Student: The target is cytidine deaminase from Eubacteriales: MIKYPIKEAFEARKNAYAPYSNFKVGAALLCNDGSVYRGCNIENASYPITLCAERAALASAVSDGRRDFRAIVIVGGDDYCPPCGMCRQALSEFADSDFEIVLAKSESEVKVYKISELLPESFSLDK

The starting nanobody, numbered sequentially like the target, is: EVQLVESGGGVVQPGGSLRLSCVASRIPVFRADMAWYRQTPGNQRDWLATIAMYGATEYADSVKGRFTVSRDNAKNTVYLQMNSLRPEDTALYYCRDIINDYWGQGTLVTVSS

Predicted complex (target, then binder):
């Protein structure tokens, strides 16, 4: 059973620099060996320069020589906070079929997706 | 809890156009799978269009080519551009955050001559 680094994602969110949106996001990237890399969003007035929490965590892990990732936990606001398109694309560069995206509202309220499930060009009407 | 507010409904003649807006207050719309639905009295809500968090769009066959979903990240708003409107498009229109399963209150569109 995988212990997702949900607490680490919430701690990372506290450091977010989000003066433009006021929407703070934290991420915790779990490596296959159990190591965790954190990230928070770093906004810029020029939006394309903004670094999302997920990409910050990925950059830290890759810069430390990591390549094998198991899951990423994302926390933002009071609701489930999915990755944006850029963050999802960046994660997919390193993700295998077992890589999980964990959206957390709290330590006990989570939704787990495989990265392929967040690729669909359509959605289910029956939820 | 995500709050979604639809607006832009009204009365329009057949062949006309309307642009509906859905303002989200809790989550950036580029981090949400947002969808539009409509409902006529006595019926279930019908899915119309989705704009996914990564920007891809999808449409029900009944509106494909006439309706366009888009978003404005700066205004945190999702739009439904409705063209070539028909009397059967008369309905209460809702936006929805699919992953969080939140709905707006709806905005009424009436298409009549």
């Amino acid at each position: 059973m995988i212990k997702y680094p949900i607490k680490e994602a919430f701690e990372a969110r506290k450091n977010a620099y989000a003066p433009y949106s006021n929407f703070k996001v934290g991420a915790a990237l779990l490596c296959n060996d159990g190591s965790v890399y954190r990230g928070c969003n770093i906004e810029n007035a020029s939006y394309p320069i903004t670094l999302c929490a997920e990409r910050a965590a990925l950059a830290s892990a890759v810069s430390d020589g990591r390549r094998d990732f198991r899951a990423i936990v994302i926390v933002g606001g009071d609701d489930y906070c999915p990755p944006c398109g850029m963050c999802r694309q960046a994660l997919s560069e390193f993700a295998d079929s077992d890589f999980e995206i964990v959206l957390a509202k709290s330590e006990s309220e989570v939704k787990v997706y495989k990265i392929s499930e967040l690729l669909p060009e359509s959605f289910s009407l029956d939820k | 809890e995500v709050q979604l507010v639809e607006s832009g409904g009204g009365v329009v003649q057949p062949g006309g156009s309307l642009r509906l807006s859905c303002v989200a207050s809790r989550i950036p719309v580029f981090r949400a799978d947002m969808a539009w639905y409509r409902q006529t009295p006595g019926n279930q809500r019908d899915w119309l269009a989705t704009i996914a968090m990564y920007g891809a769009t999808e449409y029900a066959d009944s509106v494909k080519g006439r309706f366009t979903v888009s978003r404005d990240n700066a205004k945190n708003t999702v739009y439904l551009q409705m063209n070539s409107l028909r009397p059967e498009d008369t309905a209460l229109y809702y936006c929805r955050d699919i992953i969080n399963d939140y709905w707006g209150q709806g905005t009424l569109v009436t298409v009549s001559s």

Tutor: Every structure and outcome here is a prediction, not an experimental result.

Student: Binder T50 touches target F123, while binder N100 rests against target Y80 and hydrogen-bonds to its backbone. How's predicted binding affected by T50S/N100T?

Tutor: Negatively, and no reliable pose emerges. Threonine may not reproduce asparagine's hydrogen bond, though either substitution could be responsible.

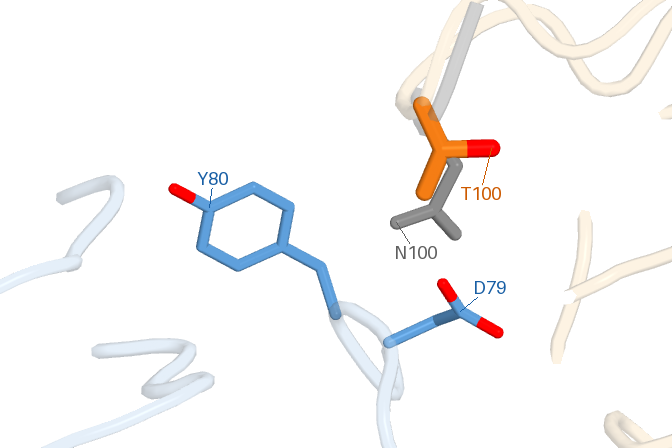
N100T is overlaid on the parent pose near target D79 and Y80, with the old side chain gray, the new orange and target residues blue. Each close-up shows one of several predicted models, with close polar atoms joined by dashes; the description keeps to bonds found in a majority of the models.

Student: Binder T57 has no steady contact. Assuming T57N/N100F were built, again changing target Y80's partner, would it beat the parent sequence?

Tutor: Probably not; it is predicted to fall short. Its placement is uncertain, and this second setback suggests N100's small polar side chain matters.

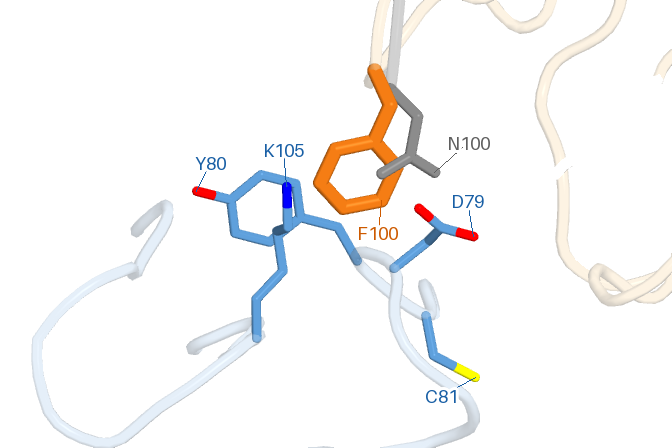
N100F is overlaid on the parent pose near target Y80 and K105.

Student: Binder I27 touches target F23 and C81, and binder Y54 touches target G85. With I27L/Y54V, would you expect a stronger or weaker binder?

Tutor: Neither; it looks comparable, so the parent sequence stays. Both new residues keep those contacts, suggesting other nonpolar shapes can serve.

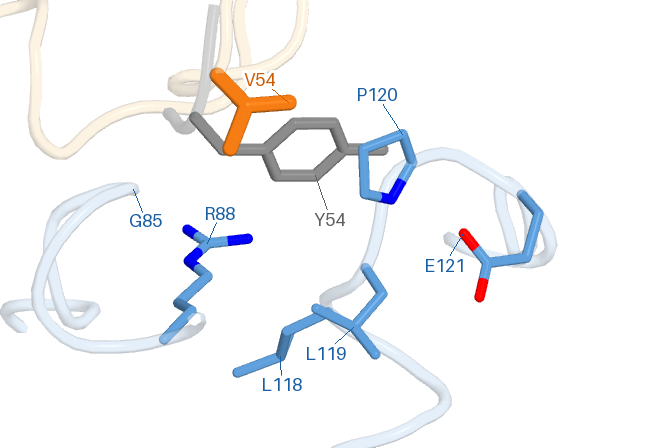
Y54V is shown near target G85, L119 and P120.

Student: Does T50R/T57Y improve predicted binding? It replaces the threonine against target F123 and the one without a partner.

Tutor: Yes, and this mutant becomes the parent sequence. Binder A52 gains contact with target P120, but Y57 has no steady partner and R50 sits near the target's likewise positive R88. The contacts don't readily explain the gain.

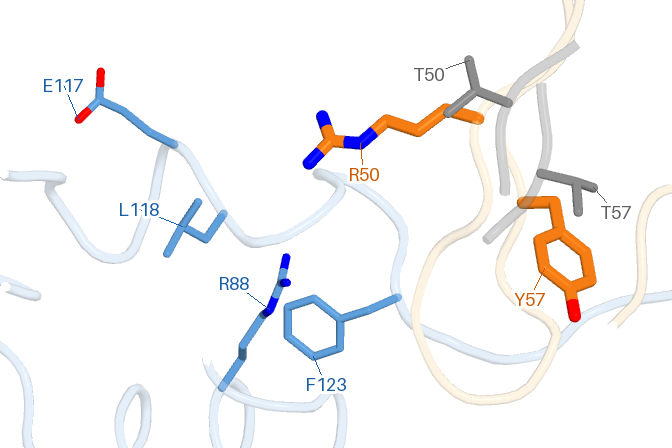
T50R/T57Y is shown near target R88 and F123.

Student: Binder R26 now forms a salt bridge with target D79. Binder I99 touches target P82 and Y113, with a backbone hydrogen bond to K111. How would R26K/I99N change engagement?

Tutor: It is predicted to weaken greatly, with no dependable pose. Lysine keeps the charge, so I suspect polar asparagine, a poor match for I99's hydrophobic surroundings.

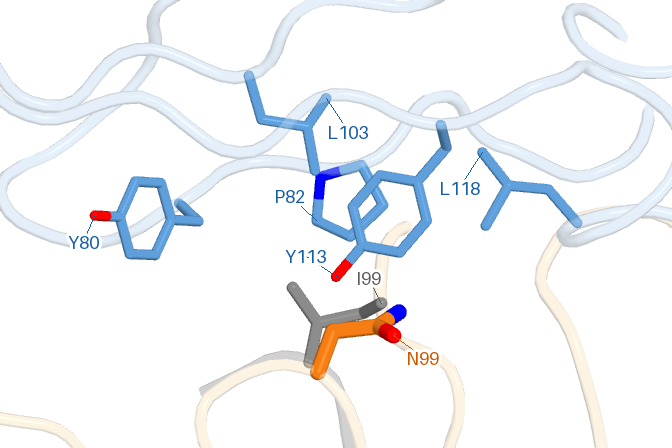
I99N is overlaid on the parent pose near target P82 and Y113.

Student: Binder P28 touches target F23. Binder R31 contacts target V25 and C81, salt-bridges E54, and makes backbone-mediated hydrogen bonds with P82 and R88. How's predicted binding affected by P28I/R31G?

Tutor: Very negatively; the binder cannot be placed reliably. Glycine removes arginine's charge and reach, and losing proline may also loosen CDR1.

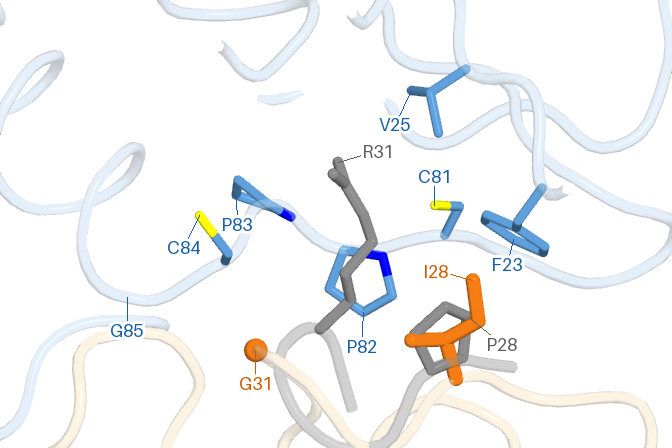
P28I/R31G is overlaid on the parent pose near target F23, V25 and P82.

Student: Binder F30 lies against target C84. Assuming R26H/F30L were built, also replacing target D79's salt-bridge partner, would it beat the parent sequence?

Tutor: Probably not; they're predicted to be even. L30 still meets target C84, H26 only grazes target F23, and binder V2 gains packing and a backbone hydrogen bond with D79, perhaps compensating.

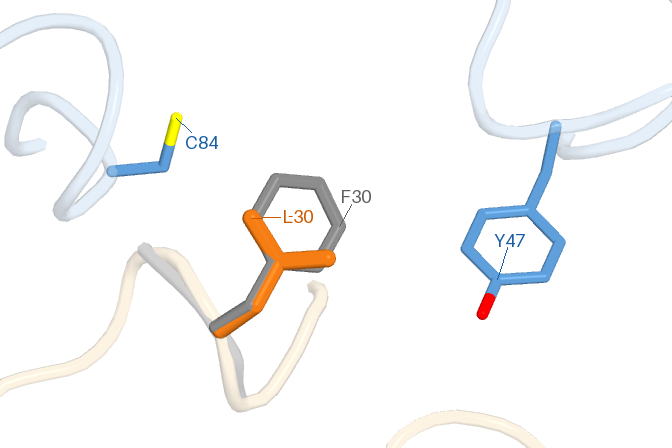
F30L is shown near target Y47 and C84.

Student: Binder M53 touches target G85 and L119, and R26 still pairs with target D79. With R26Y/M53A, would you expect a stronger or weaker binder?

Tutor: Stronger, and both substitutions carry forward. Y26 leans on target D79, A53 skims target P83, C84, G85 and R88, and binder A52 loses target P120. The salt bridge appears dispensable, and alanine may relieve crowding, but neither substitution can be credited alone.

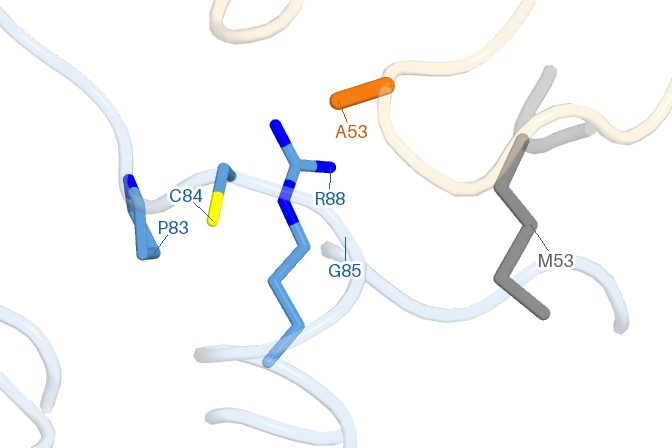
M53A is shown near target C84 and G85, with the old binder overlaid on the new pose.

Student: Binder R31 now also touches target C84, and binder Y54 reaches target G85, L119 and P120. Does R31W/Y54I improve predicted binding?

Tutor: No, it makes it far worse, leaving no trustworthy pose. Tryptophan cannot pair with target E54 as arginine does, the likelier cause given that valine is tolerated at binder position 54.

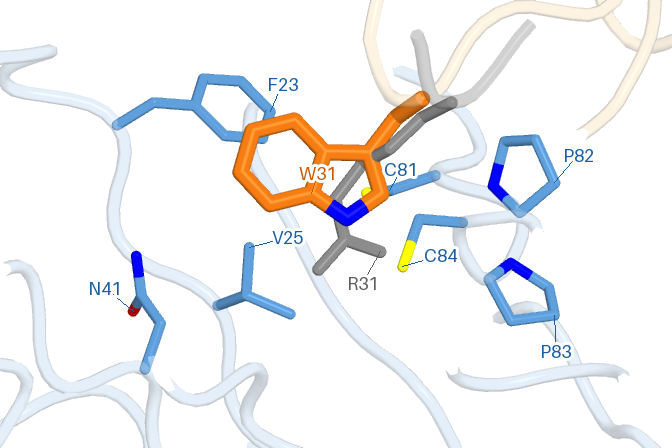
R31W is shown near target V25, C81 and P82.

Student: Binder D33 salt-bridges target R88, and binder I98 touches target D126. How would D33E/I98P change engagement?

Tutor: Predicted engagement is about unchanged. E33 just brushes target P82 and L118, and P98 target K111. Binder R31 loses target C84 and R88, while binder I99 gains target Y80, possibly offsetting the losses.

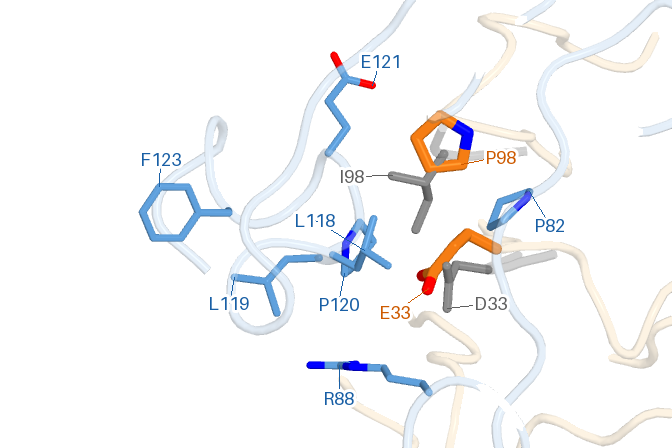
D33E/I98P is shown near target P82, R88 and L118.

Student: How's predicted binding affected by R31Y/N100Y, which replaces the partners of target E54 and Y80?

Tutor: Very negatively, with no settled pose. Bulky rings probably cannot recreate the salt bridge or asparagine's hydrogen-bond geometry.

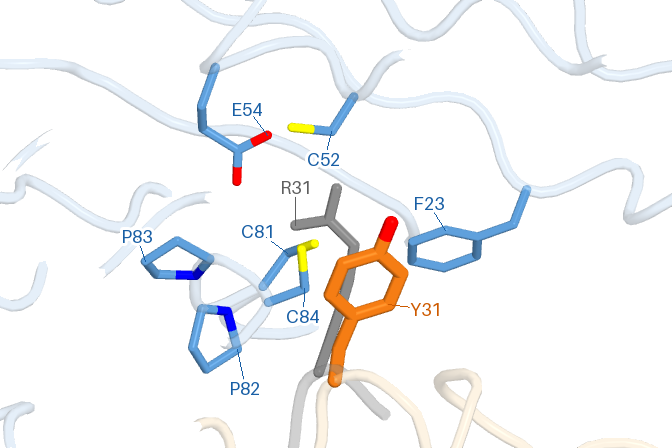
R31Y is overlaid on the parent pose near target E54 and C81.

Student: Assuming D33F/I98V were built, changing the residues against target R88 and D126, would it beat the parent sequence?

Tutor: Probably not; the prediction is a tie. F33 lies against target P82, R88 and L118, V98 has no steady partner, and binder R31 loses its bond to R88. Aromatic packing may make up for the missing salt bridge.

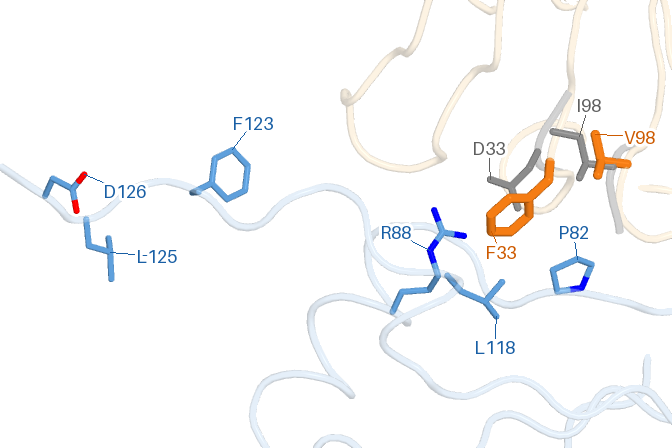
D33F/I98V is shown near target R88, L118 and D126.

Student: R31G/Y54N replaces the arginine at target E54 and the tyrosine over target G85, L119 and P120. Would you expect a stronger or weaker binder?

Tutor: Much weaker, and its position is unresolved. Every mutant lacking R31 fares badly, which implicates that arginine, although it never changes alone.

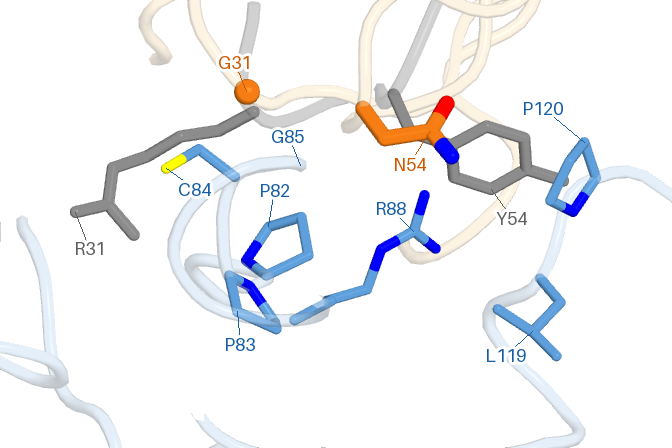
R31G/Y54N is shown near target P82, G85 and P120.

Student: Binder P28 meets target F23, while binder Y102 touches and hydrogen-bonds to target D79. Does P28V/Y102M improve predicted binding?

Tutor: No, it makes it much worse, without a convincing pose. Methionine lacks tyrosine's hydroxyl and valine lacks proline's rigidity; either loss could matter.

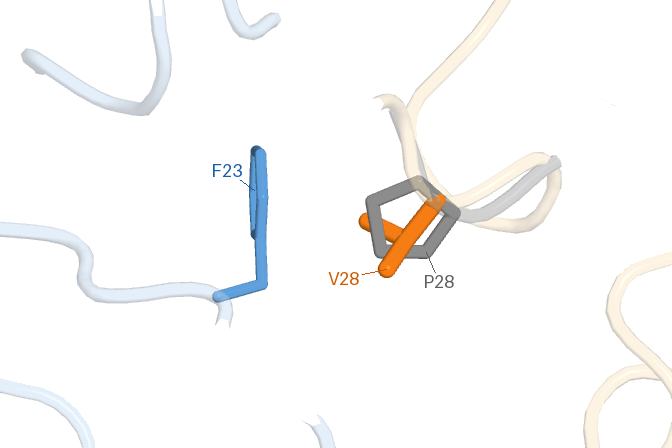
P28V is shown beside target F23.

Student: Binder I27 contacts target F23 and C81, and binder I98 contacts target D126. How would I27K/I98Y change engagement?

Tutor: It weakens predicted engagement. K27 keeps target F23 but trades C81 for a hydrogen bond to Y80's backbone. Y98 reaches target F123 and L125, while binder R31 loses target C84 and R88. A charge in a nonpolar patch may cost more than the new contacts return.

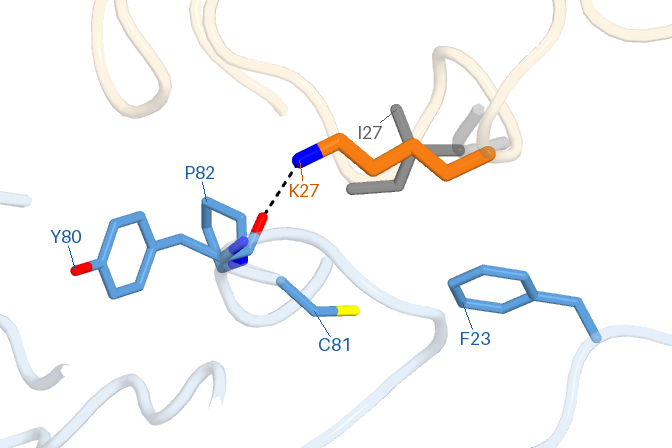
I27K is shown near target F23, Y80 and C81.

Student: How's predicted binding affected by I27L/Y54T, changing that same isoleucine and the tyrosine against target G85, L119 and P120?

Tutor: Positively, so this becomes the parent sequence. L27 keeps target F23 and C81, and T54 keeps target G85 and P120. Since I27L/Y54V is neutral, threonine's small polar side chain may help, but the parent sequences differ, so that remains uncertain.

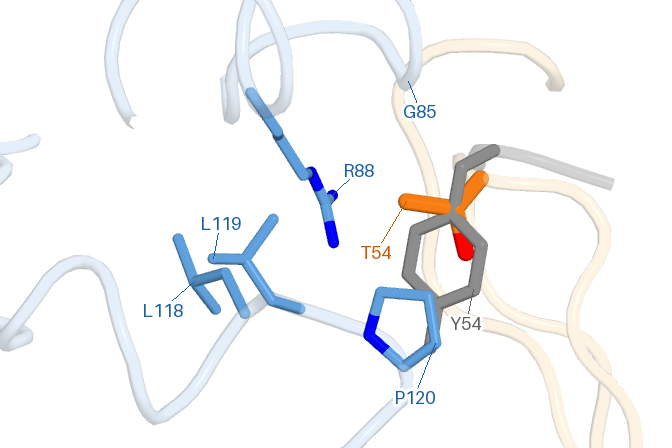
Y54T is shown near target G85 and P120.

Student: Which design comes out best overall?

Tutor: The one carrying R26Y/I27L/T50R/M53A/Y54T/T57Y. It has a confidently modelled interface and is predicted to bind far better than the start: EVQLVESGGGVVQPGGSLRLSCVASYLPVFRADMAWYRQTPGNQRDWLARIAATGAYEYADSVKGRFTVSRDNAKNTVYLQMNSLRPEDTALYYCRDIINDYWGQGTLVTVSS

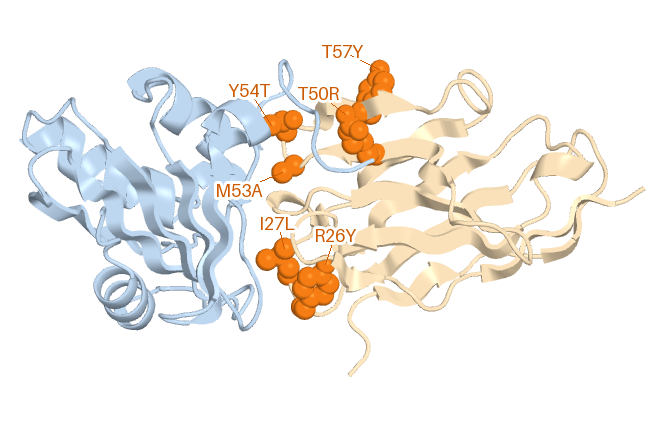
The final complex shows the target in pale blue and the binder in pale orange, with substituted side chains as orange spheres.

Student: What does this target want from a binder?

Tutor: The predictions favor arginine at binder position 31, long enough to lie along target V25 and C81 and pair with E54. Nearby they favor nonpolar residues: L27 and P28 against target F23, and phenylalanine or leucine at 30 against target C84. In CDR3, they favor hydrophobic I99 against target P82 and Y113, with N100 and Y102 hydrogen-bonding to target Y80 and D79.

Small residues at binder positions 53 and 54 appear to suit the surface around target C84, G85 and P120, while binder positions 26, 33 and 98 tolerate variety. Judging from paired substitutions, avoid replacing R31, P28, N100 or Y102, or putting a charge at 27 or a polar residue at 99.